User: A binding site can pose two opposite demands at once. This one is mostly greasy, centred on an exposed tryptophan with prolines and small residues around it, yet an acid sits at its edge and some of its backbone is open to hydrogen bonding. A binder has to bury oil against the ring without leaving the acid unanswered. The target is thioredoxin, a small enzyme that reduces disulfide bonds, and the binder is an 82-residue helical miniprotein. The sequences are these.

Target, thioredoxin: MSVIHIKSAAEFDTYLSKGKCAVDFTAVWCGPCQFIGPKFDALSKKYTTIQFLKVDVDEVAEIAERLAISAMPTFCFFDNGQQSVSQLVGANEKELDRKLTELESS
Starting binder: GEKGVKEIKDLIIELARKAFEGYSDEELYEIVEEIVEKYKKLSPEERAEIIKFLKRIIRLAPPDDSFVKLIRELLKRILKEQ

Predicted starting complex, target first:
């Protein structure tokens, strides 16, 4: 399954209820976000038990506000709606991979 | 209207890309000037939308981002147009 581009808070909540999710909070104007985005996409093929979601903060601002996202990019990790692995702030591919392994194992 | 807001948002995205790619200050400020000139032609409601967008960038952009410094300067300049 390819990366899901979230278009509403309702859609986001539906995905979070269905097992393990990794969320990329991003924006078109964010250079580091654009750099890490393709790497996040590639990792979705490695971690097939995790749903990979992208939230554009300009398209769906209420999700980032609700989760108190204060920097970009931020990656959040959920297991049935609960943040089981601490979030990652910044465009660090090695740390992203490590947190995905942690989420998959949890 | 909506077309003018979109044009300015597209220029801001171009500014972000060129700043990230290391374009000269002169090239970047030319884009800033174009944004200011287009902003002057906007309605008050459209201006408010641009201000909201710029403030979101400032709130969420990576620390130490040279793009954010340009956005802060741009915001200062367009607030003087009120």
């Amino acid at each position: 399954m390819s990366v899901i581009h979230i278009k509403s808070a309702a859609e986001f909540d539906t995905y979070l209820s269905k097992g393990k999710c990794a969320v990329d909070f991003t924006a078109v104007w964010c250079g580091p976000c654009q750099f890490i985005g393709p790497k996040f996409d590639a990792l979705s093929k490695k971690y097939t038990t995790i749903q990979f979601l992208k939230v554009d903060v300009d398209e769906v601002a209420e999700i980032a506000e609700r989760l108190a996202i204060s920097a970009m990019p931020t990656f959040c990790f959920f297991d049935n709606g609960q943040q089981s692995v601490s979030q990652l702030v910044g465009a660090n591919e090695k740390e992203l991979d490590r947190k995905l392994t942690e989420l998959e194992s949890s | 209207g909506e077309k003018g807001v979109k044009e300015i948002k597209d220029l801001i995205i171009e500014l972000a890309r060129k700043a990230f790619e290391g374009y000269s200050d002169e090239e970047l400020y030319e884009i800033v000037e174009e944004i200011v000139e287009k902003y002057k032609k906007l309605s008050p409601e459209e201006r408010a939308e641009i201000i909201k967008f710029l403030k979101r960038i400032i709130r969420l952009a990576p620390p130490d981002d040279s793009f954010v410094k340009l956005i802060r300067e741009l915001l200062k300049r367009i607030l003087k147009e009120q």

How does the starting design meet those demands?

Model: No laboratory measurement stands behind anything said here; structures and effects on binding are all computed. In the starting model, the target's W29 is covered by the binder's A16 on helix 1, F53 and I57 on helix 3, and F67 on helix 4. I13 lies against the target's V28, while F20 covers G31 and P32, and P62 in a loop also meets P32. R56 forms a salt bridge with the target's D58. L60 nestles against V57 and S70, and its backbone hydrogen-bonds to the backbone of M72. This design is the first template; a variant replaces it only if it is predicted to bind better.

User: Start on helix 3, with R56E and L60F together. R56 pairs with the target's D58, and L60 sits against V57 and S70. Rate the pair: helps, hurts, or neutral?

Model: Hurts, and by a large margin in the prediction. The template stays. Neither new side chain can be placed reliably, so there are no new contacts to read. A likely contributor is charge: E56 would bring a negative group to the target's negative D58. The cost of L60F can't be separated from that.

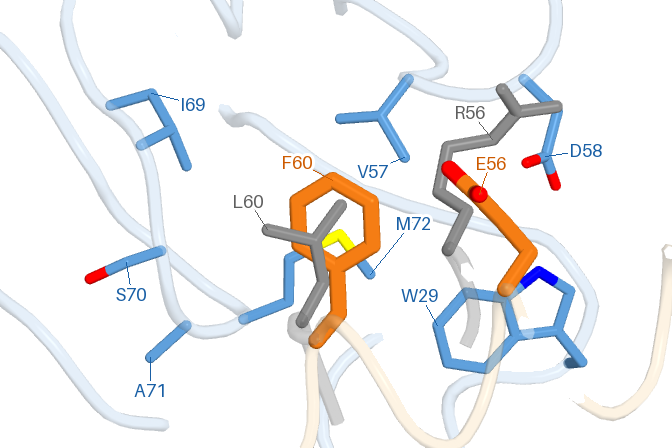
The R56E and L60F substitutions near the target's D58, V57 and M72, with old side chains gray, new ones orange and target residues blue. Each close-up shows one of several predicted models, with close polar atoms joined by dashes; a bond that most other predictions lack is treated as absent in the text.

User: Now F20D, E21K and I71M. F20 on helix 1 covers the target's G31 and P32; E21 beside it and I71 on helix 4 have no lasting contact with the target. If these were the only differences from the template, would binding remain the same?

Model: No, it would increase, according to the prediction, and this variant becomes the new template. Yet D20 loses the contact with G31 and P32, and neither K21 nor M71 gains one. The contacts don't explain the improvement, and nothing shows which substitution matters.

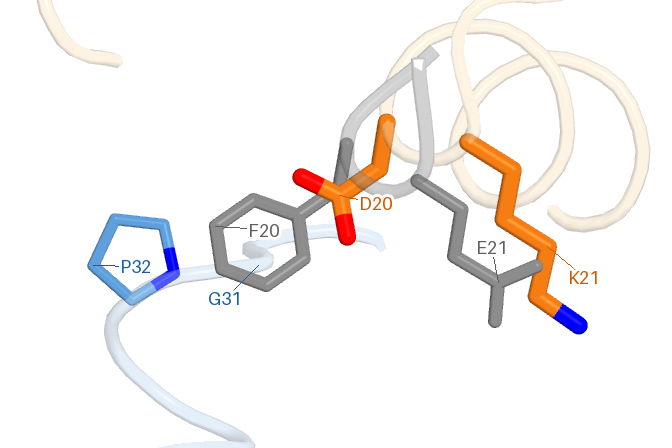
The F20D and E21K substitutions, drawn with the target's G31 and P32.

User: In this template, L60 touches the target's V57, I69, S70 and M72 and keeps its backbone hydrogen bond to M72. F67 lies against W29. Does L60F with F67H weaken or strengthen binding to the target?

Model: Weakens, with a large predicted loss, so the template is unchanged. The positions of F60 and H67 are too uncertain to interpret. Phenylalanine is bulkier than leucine, and histidine is more polar than phenylalanine, so either change could plausibly disturb a greasy contact. The pair doesn't say which does.

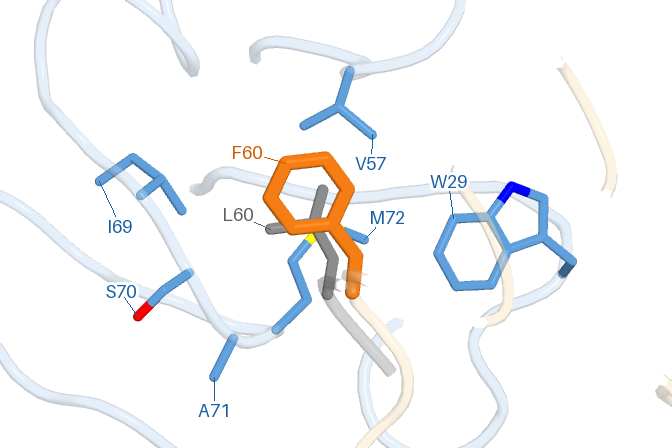
The L60F substitution beside the target's V57, I69, S70 and M72.

User: Next, R17E and I57L. R17 on helix 1 only grazes the target's V28, while I57 on helix 3 rests against W29. In what direction, if any, would the two move binding to the target?

Model: Downward, and steeply, in the prediction. The template holds. Neither E17 nor L57 has a trustworthy position. R17E reverses a charge, while I57L keeps a greasy side chain of the same size, but no contact shows which one is costly.

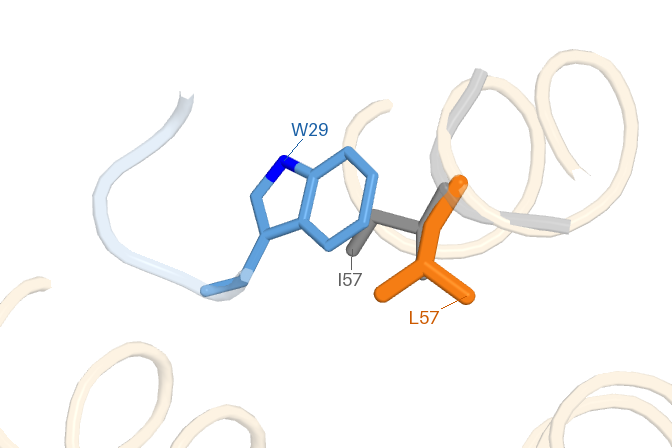
The I57L substitution facing the target's W29.

User: Try I13S, F53Y and I57M. I13 touches the target's V28, F53 touches W29 and D58, and I57 touches W29. Is this variant a stronger binder?

Model: No, it is predicted to be a much weaker binder, and the template remains. S13 only skims V28, Y53 keeps D58 but loses W29, and M57 still covers W29. Serine is small and polar, so I13S probably gives up useful greasy contact, though the three substitutions are not tested apart.

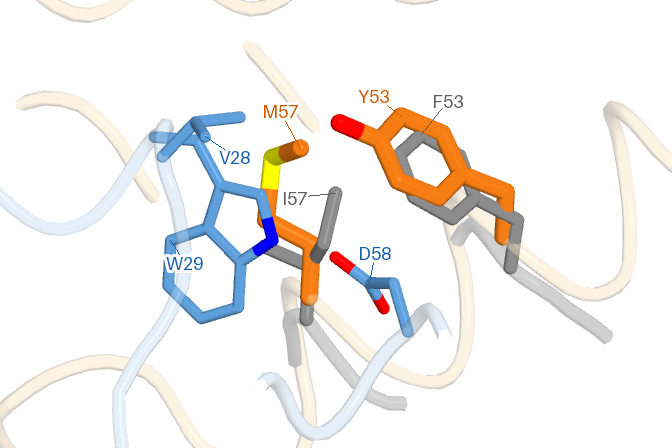
The F53Y and I57M substitutions around the target's W29 and D58.

User: Consider F53H, R56L and R59L, all on helix 3. F53 touches the target's W29 and D58. R56 touches V57 and D58 and holds the salt bridge to D58. The side chain of R59 hydrogen-bonds to the backbone of I69. Helps, hurts, or neutral?

Model: Hurts, with a large predicted drop; the template is kept. None of the three new side chains settles into a dependable position. R56L removes the positive charge that answers D58, which probably contributes, but F53H and R59L may cost something too.

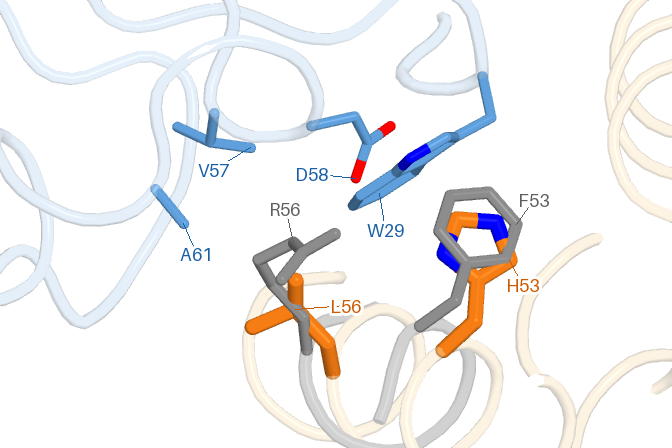
The F53H and R56L substitutions near the target's W29, V57 and D58.

User: If R56V and F67I were the only differences from the template, would binding remain the same? R56 still pairs with the target's D58 and touches V57, and F67 still covers W29.

Model: No, it would decrease, and the predicted fall is large. The template carries on. V56 has only a marginal touch on D58, and I67 has little more on W29. L60 gains contact with W29, but that evidently isn't enough. Valine has no charge to offer D58, a likely part of the loss.

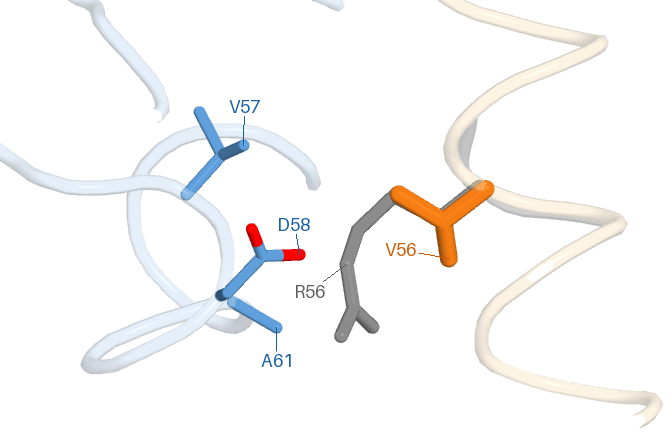
The R56V substitution near the target's V57 and D58.

User: Take R56H with A61K. R56 has the same salt bridge and contacts as before, and A61, in the loop after helix 3, sits against the target's W29. Does the pair weaken or strengthen binding to the target?

Model: Weakens, by a wide predicted margin, and the template stands. H56 and K61 can't be located with confidence. Histidine is a less dependable positive charge than arginine, and lysine is long and charged where a small alanine met a tryptophan. Either may matter; the variant doesn't separate them.

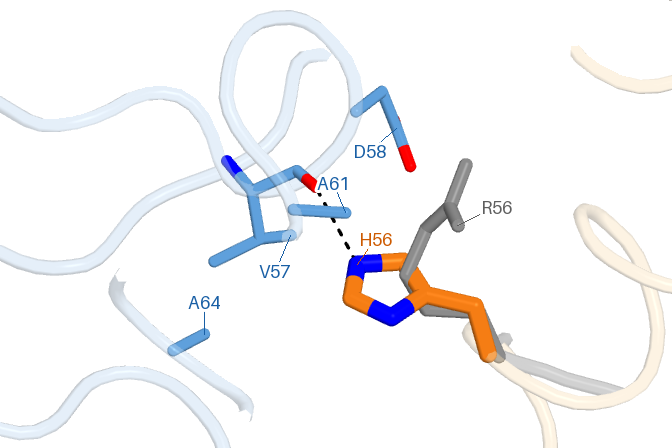
The R56H substitution near the target's V57 and D58.

User: Now three greasy-for-greasy swaps: I13F, I57A and L60I. I13 touches the target's V28, I57 touches W29, and L60 touches V57, I69, S70 and M72 while its backbone bonds to M72. In what direction, if any, would they move binding?

Model: Downward, with another large loss predicted. The template doesn't change. The new side chains have no reliable positions. All three remain nonpolar, so size or shape is the likelier issue than greasiness, but the variant can't show at which position.

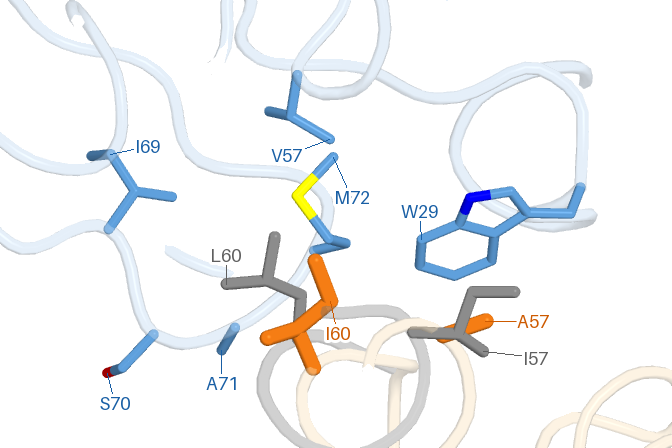
The I57A and L60I substitutions near the target's W29, V57, I69, S70 and M72.

User: L60I again, this time with F67Y. L60 has the contacts just described, and F67 lies against the target's W29. Is this variant a stronger binder?

Model: No, it is predicted to be a far weaker binder, and the template is retained. Once more, I60 and Y67 are too poorly placed to show contacts. Tyrosine keeps the aromatic ring but adds a polar hydroxyl, while isoleucine differs from leucine only in shape. The source of the loss stays open.

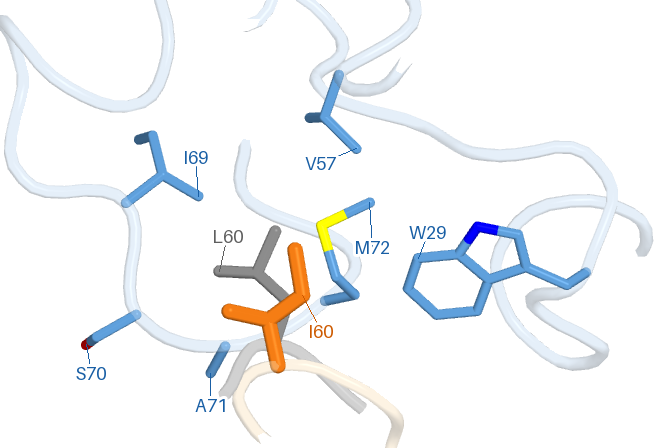
The L60I substitution beside the target's V57, I69, S70 and M72.

User: What about R56S with P62E? R56 makes its salt bridge to the target's D58 and touches V57. P62, in the loop, has only a faint contact with M72. Rate it: helps, hurts, or neutral?

Model: Hurts, again severely in the prediction, so the template is untouched. S56 does hydrogen-bond to D58, but E62 finds no stable partner. Elsewhere, A16 and A61 lose W29, and L60 gains W29 but loses its backbone hydrogen bond to M72. Serine's neutral hydrogen bond is probably a poor substitute for arginine's full charge, though P62E may share the blame.

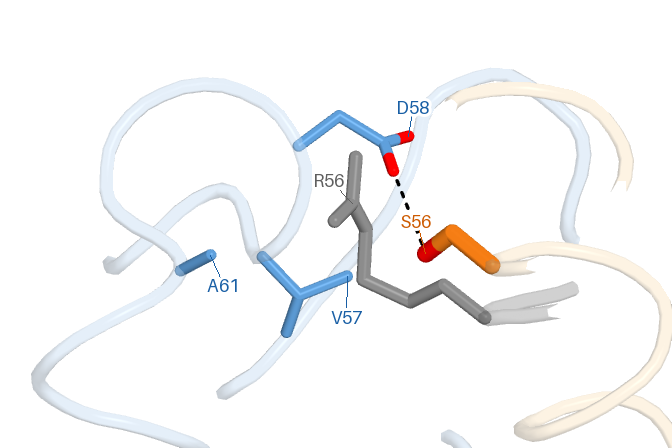
The R56S substitution near the target's V57 and D58.

User: Pair R56S with A61N instead. The R56 contacts are the same, and A61 rests against the target's W29. If these were the only differences from the template, would binding remain the same?

Model: No, it would decrease, and the prediction makes it a large decrease. The template stays put. Neither S56 nor N61 can be positioned with confidence. Losing the charge opposite D58 is again a plausible cause, but asparagine is also larger and more polar than alanine beside W29.

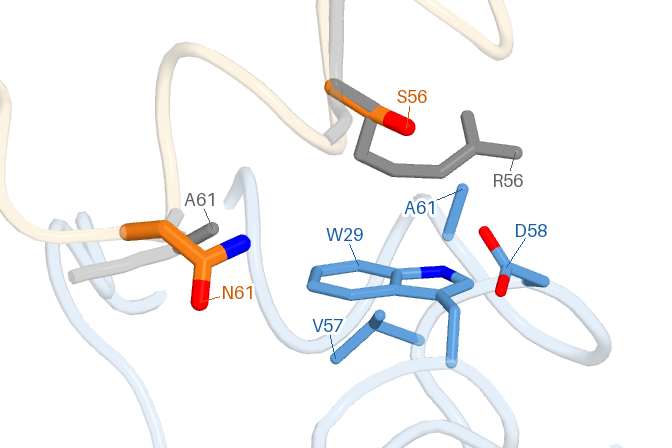
The R56S and A61N substitutions laid onto the earlier design's pose, with the target's W29, V57 and D58.

User: Does R56D with L60R weaken or strengthen binding to the target? R56 pairs with the target's D58, and L60 fills the spot near V57, I69, S70 and M72.

Model: Weakens, with a large loss predicted, and the template survives. No firm placement emerges for D56 or R60. Both changes look chemically awkward: D56 would set negative against negative at D58, and R60 would put a charge where leucine makes greasy contact. Their shares remain unknown.

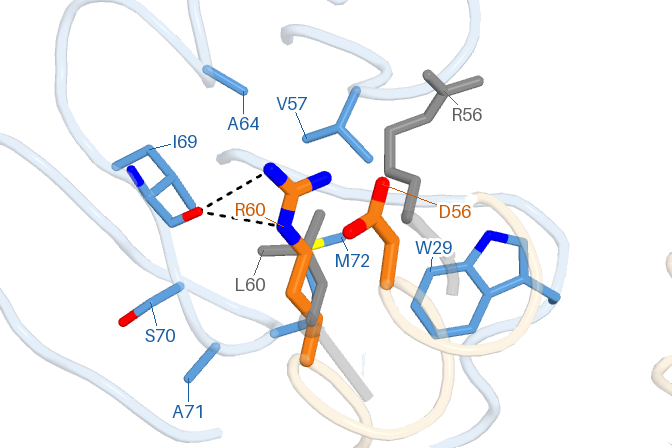
The R56D and L60R substitutions near the target's V57, I69, S70 and M72.

User: Next, R59L and F67L. The R59 side chain hydrogen-bonds to the backbone of the target's I69, and F67 covers W29. In what direction, if any, would they move binding?

Model: Downward, a plain loss in the prediction rather than a drastic one. The template is not replaced. L59 drops the hydrogen bond and just brushes S70. L67 still covers W29, but A61 no longer does. Leucine can't make the side-chain hydrogen bond that arginine made, which may account for part of the loss.

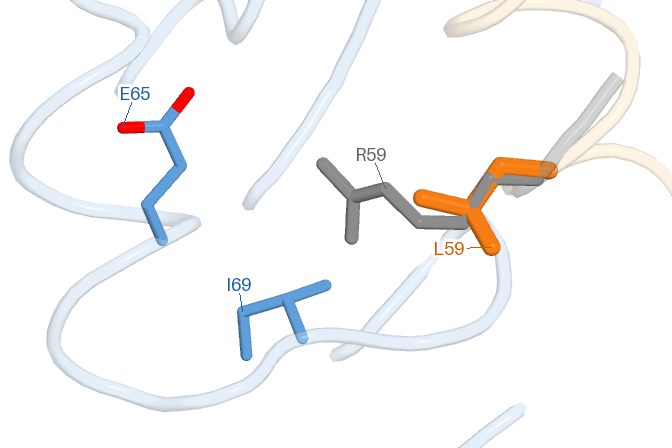
The R59L substitution near the target's E65 and I69.

User: Try R17K, A61V and F67L. R17 only grazes the target's V28, while A61 and F67 both sit against W29. Is this variant a stronger binder?

Model: No, it is predicted to be a weaker binder, by a clear but not extreme margin. The template persists. K17 still grazes V28, V61 still touches W29, and L60 newly reaches W29, but L67 has only slight contact there. Leucine lacks phenylalanine's flat ring, a possible reason, though the other substitutions can't be ruled out.

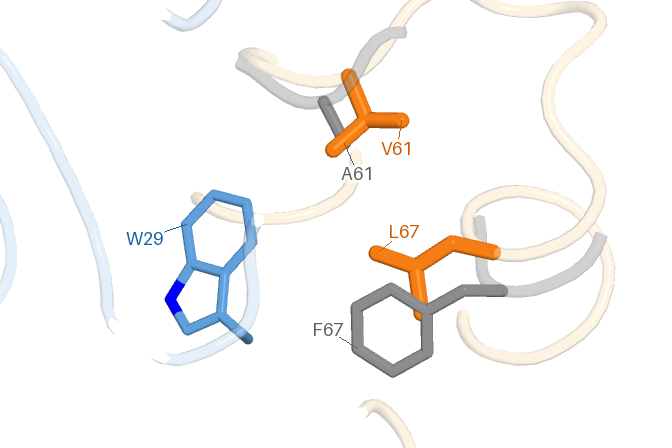
The A61V and F67L substitutions around the target's W29.

User: Now I13V with F53Y. I13 touches the target's V28, and F53 touches W29 and D58. Helps, hurts, or neutral?

Model: Helps, by a plain margin in the prediction, and this variant becomes the template. V13 touches W29 as well as V28, while Y53 keeps both W29 and D58. Tyrosine retains the ring and adds a polar group, which may suit a place between a tryptophan and an acid. The gain still belongs to the pair.

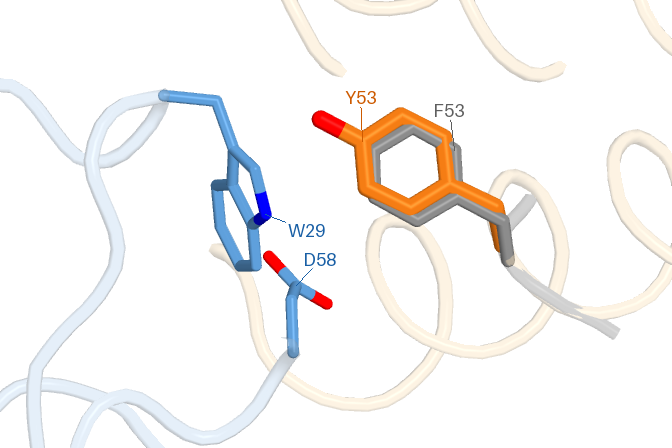
The F53Y substitution between the target's W29 and D58.

User: In this template, R17 on helix 1 and E30 on helix 2 have no lasting contact with the target. If R17L and E30R were the only differences from the template, would binding remain the same?

Model: No, it would decrease, a plain loss by prediction. The template is kept. L17 and R30 don't gain any steady contact either, so the interface offers no explanation, and the two substitutions aren't separated.

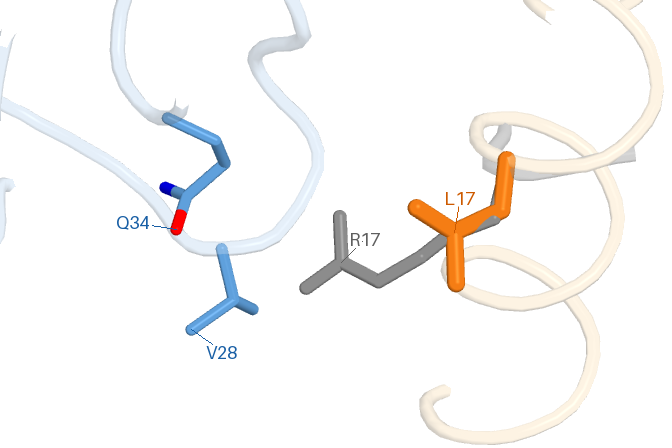
The R17L substitution near the target's V28 and Q34.

User: Consider V13L and A61W. V13 touches the target's V28 and W29, and A61 now only skims W29. Does the pair weaken or strengthen binding to the target?

Model: Weakens, and the predicted loss is large; the template remains. Yet contact grows: L13 keeps V28 and W29, W61 reaches W29, C30, P32 and M72, and L60 gains W29. The contacts alone don't explain the result. One possibility is that so large a side chain at 61 crowds the site.

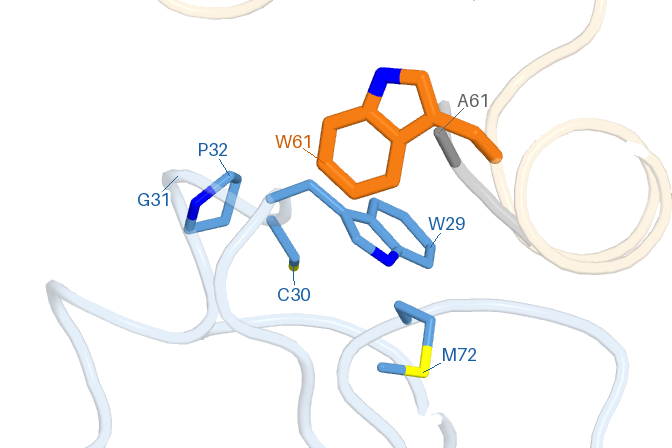
The A61W substitution near the target's W29, C30, P32 and M72.

User: Look at R17L again, this time with D65P at helix 4. Neither R17 nor D65 has a lasting contact with the target. In what direction, if any, would the pair move binding?

Model: Upward, by a plain predicted margin, and this variant becomes the template. L17 now lies against W29, while P65 touches nothing on the target. D20 gains G31, L60 gains W29 and P62 gains P32. In exchange, R59 loses its hydrogen bond to I69, L60 its side-chain contact with M72, and F67 its contact with W29. A greasy leucine suits W29, a likely part of the gain. But R17L with E30R is predicted to lose, so the benefit depends on its company, and D65P may matter.

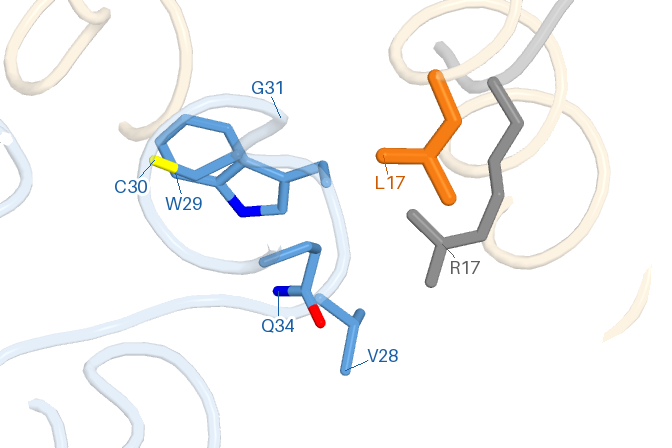
The R17L substitution near the target's V28, W29 and G31.

User: Which design is the best overall, and what does it carry?

Model: This last template is. It combines F20D, E21K and I71M with I13V and F53Y, then R17L and D65P, and is predicted to bind far more strongly than the starting design.

Final binder: GEKGVKEIKDLIVELALKADKGYSDEELYEIVEEIVEKYKKLSPEERAEIIKYLKRIIRLAPPDPSFVKLMRELLKRILKEQ

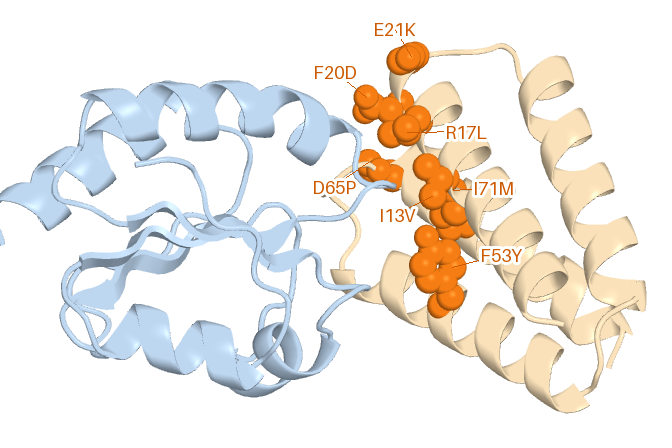
The whole final complex, with the target pale blue, the binder pale orange, and the side chains that differ from the start shown as orange spheres.

User: So what does this target want from a binder?

Model: Above all, the predictions favor a close-fitting greasy cover over the target's W29. In the final model V13, A16, L17, Y53, I57 and L60 supply it. Position 13 seems to want a modest branched side chain: valine appears in a winning pair, while the variants with serine, phenylalanine or leucine there all lose. Position 53 tolerates tyrosine, which touches both W29 and D58, though F53Y also appears in a losing trio. At 57, isoleucine is the safest choice, since leucine, methionine and alanine all come in losing variants.

At 56, the predictions favor arginine facing the target's D58. Acidic, greasy, histidine and serine replacements all sit in badly losing variants, always with other substitutions. Keep leucine at 60, where it serves W29, V57 and S70 while its backbone bonds to M72; phenylalanine, isoleucine and arginine all fare badly in company.

Keep the loop small at 61: lysine, valine, asparagine and tryptophan each come in a losing variant. P62 meets P32 in the final model, and its one replacement, glutamate, belongs to a losing pair. Position 17 can use leucine against W29, but only in some settings. F67 is less clear: every variant that replaces it loses, yet the final design no longer uses it to touch W29.

The things to avoid are negative charge facing D58, polar or charged groups in the greasy centre, and bulk added merely to gain contact. Because every variant changes more than one residue, these are leanings, not proofs, and single substitutions would be the way to test them.